Q: How can a binder cover a patch of oily side chains while also satisfying the backbone of an adjoining strand, which needs hydrogen-bond partners? That is the problem at this site on the eukaryotic U6 snRNA-associated Sm-like protein LSm6.

The target sequence is: MENGASDAKDPSGFLSEIIGAPVTVKLNSGVVYKGELQSVDGYMNIALEQTKEYVNGKLHRTYGDAFVRGNNVMYISADS

The starting nanobody is: QLQLVETGGGLVKPGGSLRLSCVVSGFTVNDYTMAWVRQAPGKELEWVSSISPGGDGTYYEDSVKGRFTISTDNAKNTLYLQMSSLKPEDTAVYYCARFAFDKKRGRLGYDHWGQGTQVTVSS

Computed backbone of the complex, before any changes:
């Protein structure tokens, strides 16, 4: 059964297109990370570079590399 | 147009069992990754379980592995969460959610949510 499979497969196409690009990752906690997408796997585990963490809309912390467990991800979007 | 409706919550004693149901309309449940996400009082949303399109993969948060089982019934267009060996720590509002690429917003993630069903585990 593959009707919605194009949407499931479309996620991989979207993700492939944005590798290396600036992204926004919103977590289930409400925390927002902005950084350059280094990698993402099929479980939505995400590696970011030059990462900024925002809490309640305010910059809270800057990281170099950051790893986000996929189970915490509410969404990922390209910044441009 | 899209709707997700959770039922099956309630009060249960520790060690008890419940089955949550999420009846969906406006899309076919097996066409998308579907998830259960919960929120305990005063806490953040916590992912609980996901099922891949067609049901080929099921995934669980570490604290519920072996106790919870996610499944779908495509004929009824329904997502289930079978919960057993319930603990007070499982007390939360449980939401079903659809994980999809939202072309309108240009983002990949949970795009539609149900209203939630309360699960209370208490002696």

A: The nanobody approaches it mainly with its CDR3 loop. Both the structures and the effects of mutations are inferred from predictions, not measured. Numbering runs sequentially along each chain, with no antibody scheme, and each variant is compared with its parent, the best design so far.

Q: What does L108I, in CDR3, do?

A: The modelled interaction gets weaker, so leucine stays. The binder's Leu108 nestles among the target's Pro11, Phe14, Leu15, Met44 and Ile76, and shares a backbone hydrogen bond with Ile76. With isoleucine, the nanobody cannot be placed reliably. Since the two are isomers, branching next to the backbone probably fits this hollow less well.

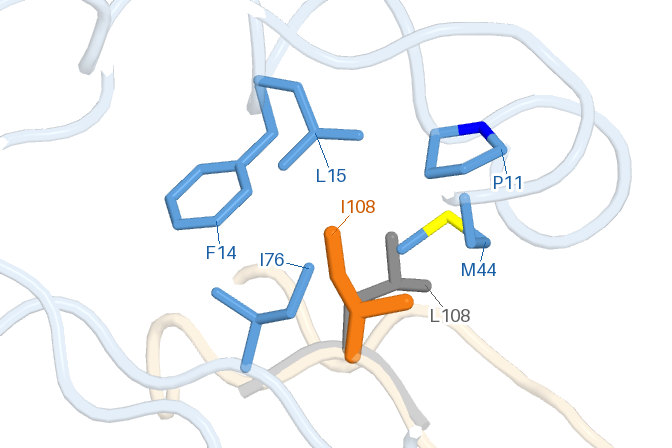
L108I, with the old side chain in gray, the new one in orange, and target residues Pro11, Phe14, Leu15, Met44 and Ile76 in blue. Only one of the repeated predictions is pictured each time, with dashes for its possible hydrogen bonds; only those that persist from model to model count as bonds in the text.

Q: And F101I, in the same loop?

A: Predicted strength is about the same, and the parent is kept. Both side chains rest against the target's Phe14, which suggests that this contact does not require an aromatic ring.

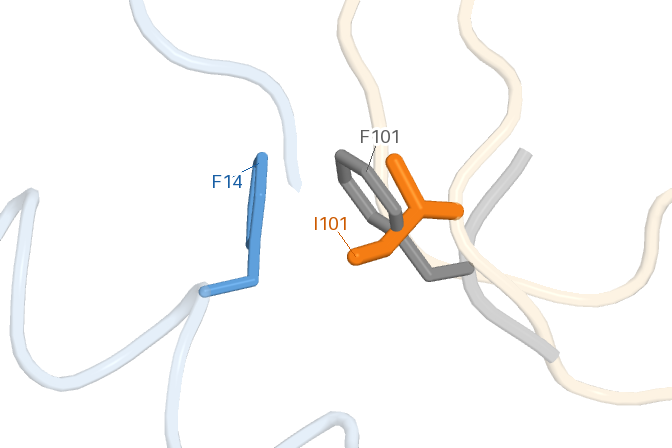
F101I beside the target's Phe14.

Q: What about F99E, near the start of CDR3?

A: It weakens the modelled interaction and is dropped. The binder's Phe99 lies against the target's Met44, whereas the glutamate variant has no dependable binding arrangement. A charged carboxylate is probably a poor neighbour for nonpolar methionine.

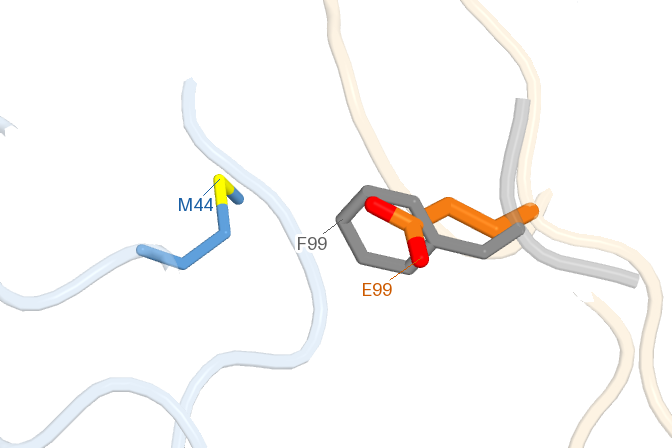
F99E beside the target's Met44.

Q: How does Y110T, toward the other end of CDR3, fare?

A: The modelled interaction is weaker, so tyrosine remains. Threonine preserves the backbone hydrogen bond to the target's Met74 but loses tyrosine's packing against that residue, plausibly because it is too short. Elsewhere, the binder's Arg107 loses its hydrogen bond to the target's Tyr75, while the binder's Gly106 gains a backbone bond to the target's Ala78.

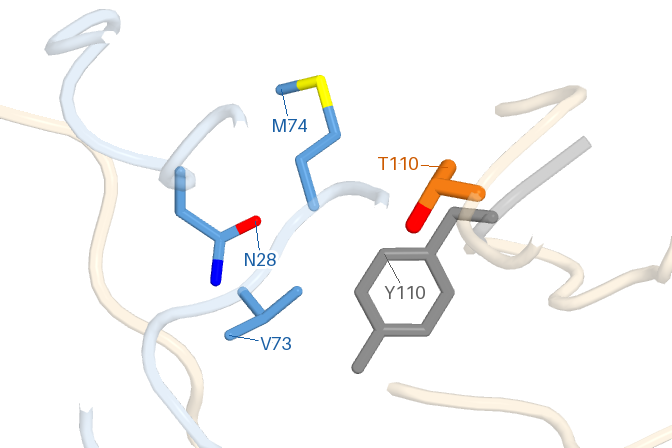
Y110T with target residues Asn28, Val73 and Met74.

Q: What happens with G106I, in the middle of the loop?

A: There is little change in predicted strength, and the mutation is not kept. Glycine only grazes the target's Phe14, Ser77 and Ala78. Isoleucine leans on Phe14 and forms a backbone hydrogen bond with Ala78, but the nanobody shifts and its Leu108 stops packing against the target's Ile76. The gains and losses may cancel.

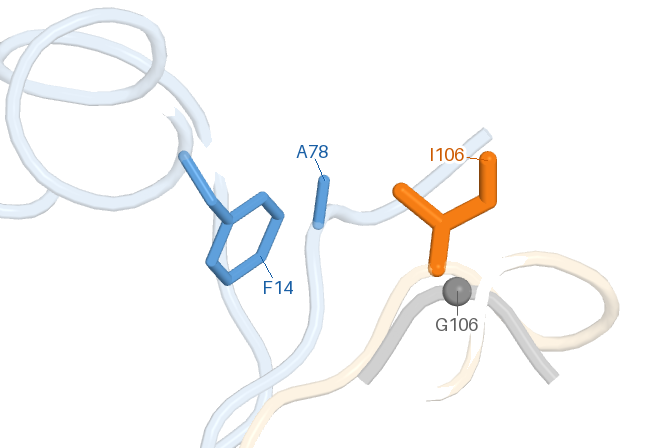
G106I with target residues Phe14 and Ala78.

Q: And R107E, next door?

A: The modelled interaction becomes much weaker, so arginine stays. The binder's Arg107 lies along the target's Tyr75 and Ser77, hydrogen-bonding to Tyr75. Glutamate yields no trustworthy structure of the complex. Its reversed charge, its shorter reach or both could be responsible.

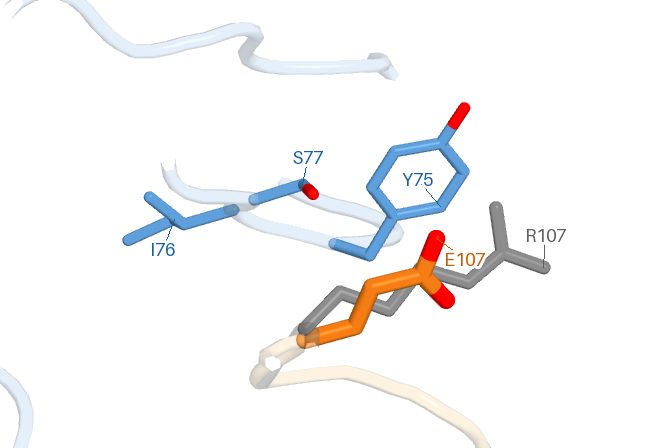
R107E with target residues Tyr75, Ile76 and Ser77.

Q: What does L108D do?

A: It greatly weakens the modelled interaction and is discarded. Leucine fills the hollow around the target's Pro11, Phe14 and Leu15, while aspartate leaves the nanobody's placement uncertain. Burying a carboxylate there would probably strip away its water without offering polar partners in return.

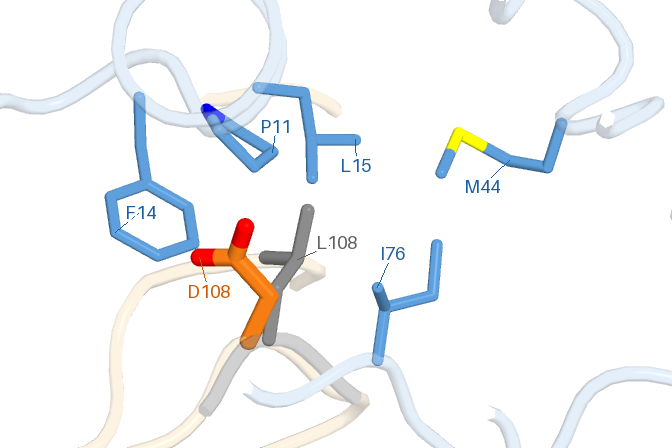
L108D among target residues Pro11, Phe14, Leu15, Met44 and Ile76.

Q: How about F101L?

A: The modelled interaction gets much stronger, and this variant becomes the parent. Leucine touches the target's Phe14, as phenylalanine does. The binder's Gly106 gains the backbone bond to the target's Ala78, while its Tyr59 and Leu108 lose packing against the target's Tyr43 and Ile76, respectively.

These contacts do not explain so large a gain, since the Ala78 bond also appears in variants that bring no improvement. Leucine's shape may simply let the loop settle better than phenylalanine or isoleucine does.

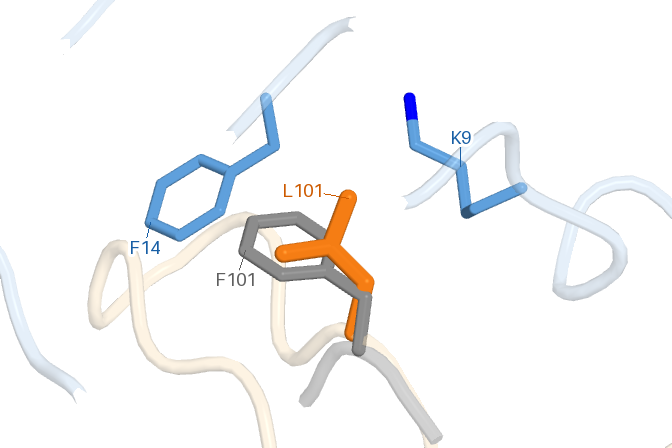
F101L with target residues Lys9 and Phe14.

Q: On that parent, what does R107K do?

A: The predicted interaction weakens, and arginine is retained. Lysine keeps the positive charge and the contacts with the target's Tyr75 and Ser77, and the binder's Leu108 even regains its packing against the target's Ile76. The contacts leave this loss unexplained.

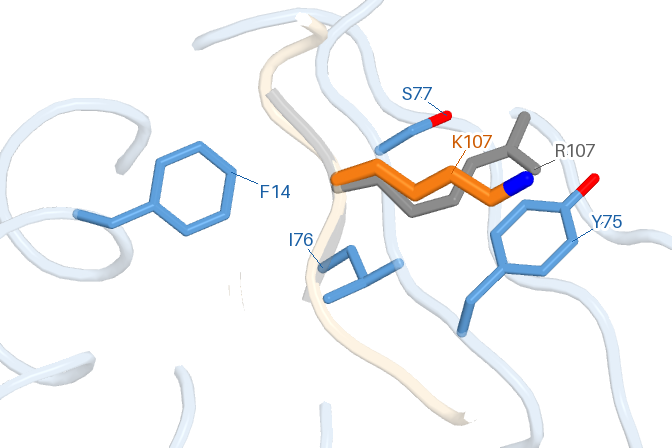
R107K with target residues Phe14, Tyr75, Ile76 and Ser77.

Q: And Y110D?

A: A much weaker modelled interaction results, so the parent stands. Tyrosine provides both packing and a backbone bond at the target's Met74, but the aspartate variant cannot be positioned with confidence. Together with Y110T, this suggests that the site prefers a large, mostly nonpolar side chain to a small polar one.

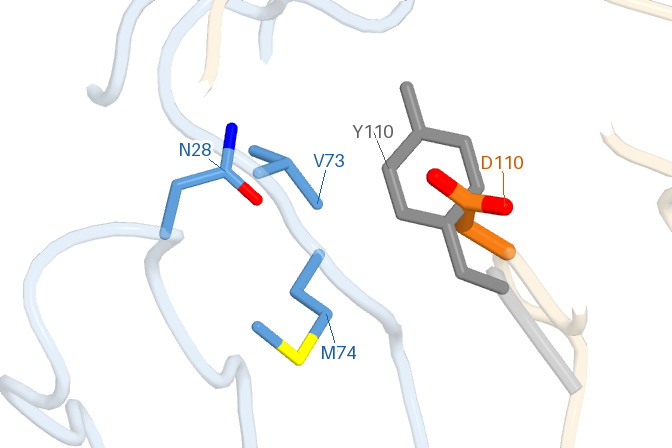
Y110D with target residues Asn28, Val73 and Met74.

Q: What comes of L108V?

A: Predicted strength falls sharply, and leucine stays. Valine keeps the backbone bond to the target's Ile76 and still touches Pro11 and Phe14, but no longer reaches Leu15 or Met44. The nanobody shifts, bringing its Phe99 against the target's Pro11. Being hydrophobic is apparently not enough without leucine's reach.

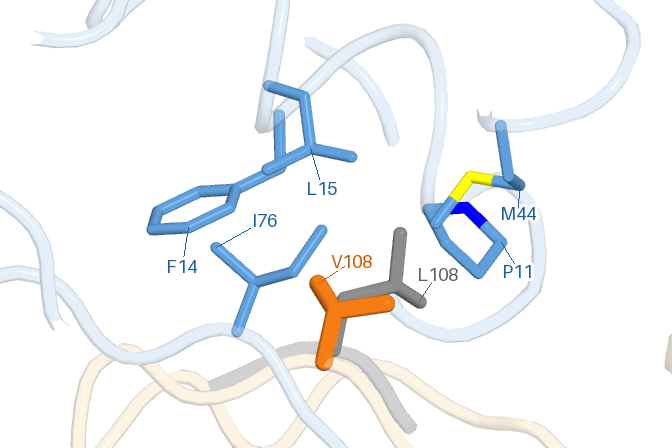
L108V among target residues Pro11, Phe14, Leu15, Met44 and Ile76.

Q: What about G106R?

A: It strengthens the modelled interaction and joins F101L in the parent. Glycine offers just the backbone bond to the target's Ala78. Arginine keeps that bond, lies against the target's Phe14 and Ala78, and hydrogen-bonds to the backbone of Ser80. Its long carbon stem and polar tip seem to suit a spot where nonpolar surface meets exposed backbone.

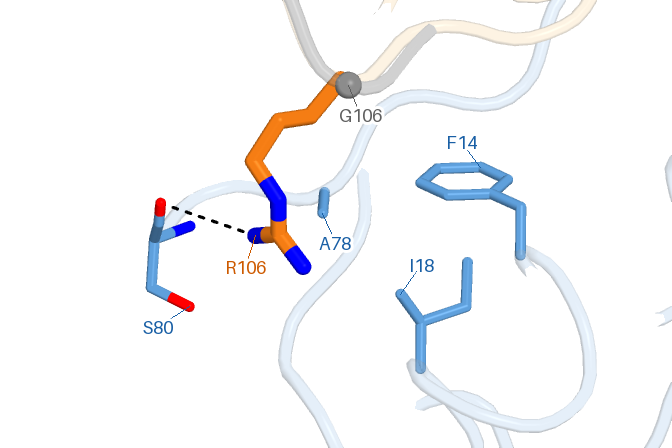
G106R with target residues Phe14, Ile18, Ala78 and Ser80.

Q: How does L108I behave in this parent?

A: The modelled interaction again gets weaker, and the mutation is dropped. Like valine, isoleucine retains the target's Pro11 and Phe14 and the backbone bond to Ile76, while losing Leu15 and Met44. Both residues branch at the first side-chain carbon, supporting the idea that leucine's more distant fork fills the hollow better.

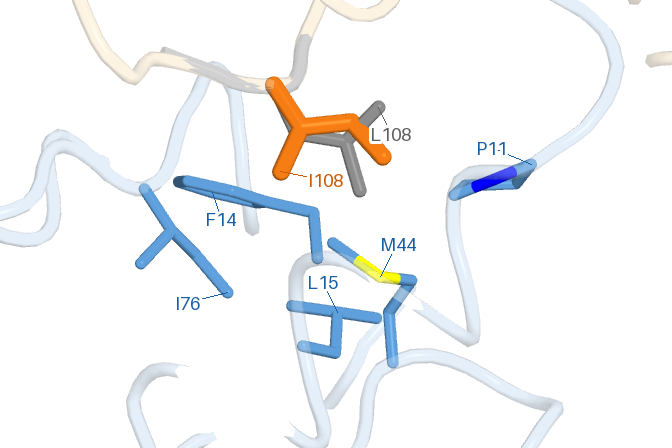
L108I among target residues Pro11, Phe14, Leu15, Met44 and Ile76.

Q: And R106K?

A: Predicted strength holds about level, so arginine is kept. Lysine reproduces its contacts with the target's Phe14, Ala78 and Ser80, adding some packing against Ser80. Either long, positively charged side chain appears to serve.

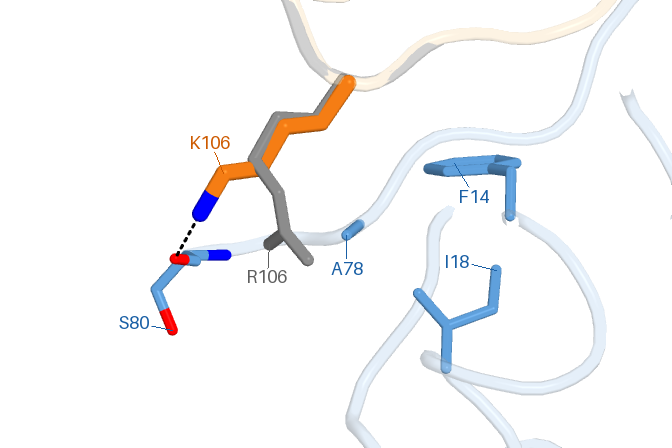
R106K with target residues Phe14, Ile18, Ala78 and Ser80.

Q: What does R107K do now that the binder has Arg106?

A: It leaves the modelled interaction essentially unchanged, and the parent stays. Lysine still lies along the target's Tyr75 and Ser77 but lacks arginine's hydrogen bond to Tyr75, while the binder's Leu108 recovers its packing against the target's Ile76. The same mutation is unfavorable in the Gly106 parent, so tolerance here seems to depend on the neighbouring residue.

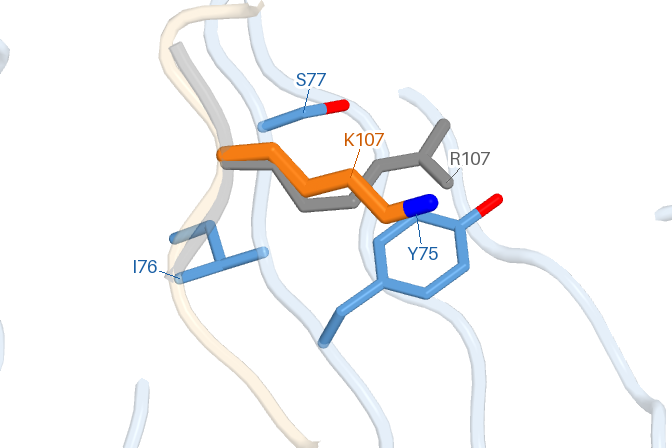
R107K with target residues Tyr75, Ile76 and Ser77.

Q: How does F99W fare?

A: The modelled interaction grows stronger, and the mutation is carried forward. Tryptophan rests on the target's Met44, just as phenylalanine does. Its broader ring may cover the methionine more fully, although the unchanged contact partner does not establish that.

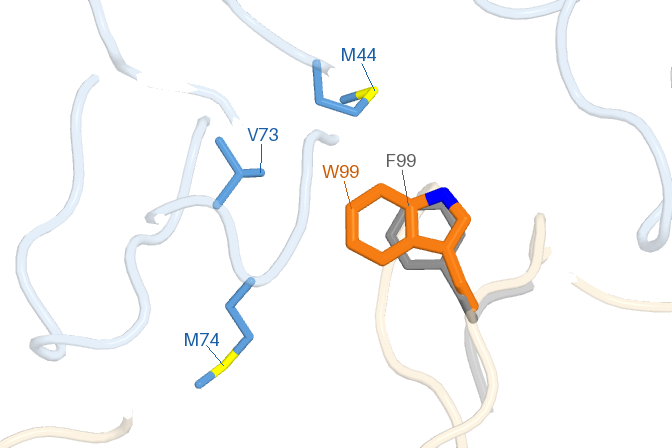
F99W with target residues Met44, Val73 and Met74.

Q: Which design is best overall?

A: The one combining F99W, F101L and G106R, with a confidently predicted interface and a much stronger modelled interaction than the starting nanobody.

Its sequence is: QLQLVETGGGLVKPGGSLRLSCVVSGFTVNDYTMAWVRQAPGKELEWVSSISPGGDGTYYEDSVKGRFTISTDNAKNTLYLQMSSLKPEDTAVYYCARWALDKKRRRLGYDHWGQGTQVTVSS

In this complex, the binder's Arg106 forms a salt bridge with the target's Glu17 and no longer bonds to Ser80. The target's N-terminal loop is also engaged: its Asp7 meets the binder's Lys103, its Ala8 shares a backbone bond with Leu101, and its Lys9 touches Tyr32 and forms a salt bridge with Asp31, both in CDR1.

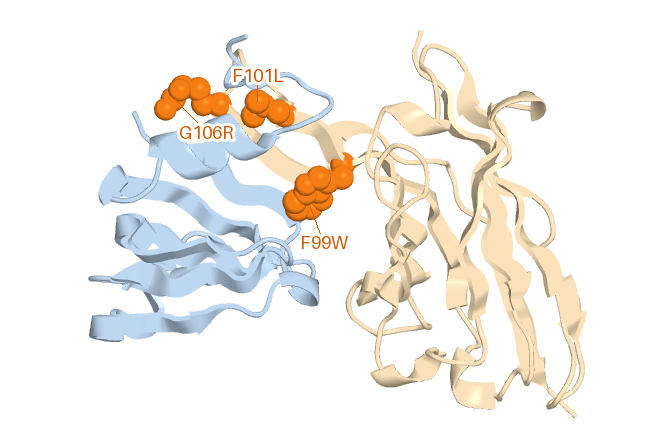
The whole final complex, with the target in pale blue, the binder in pale orange, and the side chains from F99W, F101L and G106R as orange spheres.

Q: So what does this target want from a binder?

A: The predictions favor a CDR3 whose backbone at positions 106, 108 and 110 pairs with the target's Ala78, Ile76 and Met74. On the binder, they favor leucine at 108 to fill the hydrophobic hollow, leucine at 101 against the target's Phe14, and broad rings, Trp99 and Tyr110, against its methionines. Arginine or lysine suits position 106, while arginine is the more dependable choice at 107.

They disfavor acidic residues at binder positions 99, 107, 108 and 110, small polar side chains at 110, and even the seemingly conservative isoleucine or valine at 108.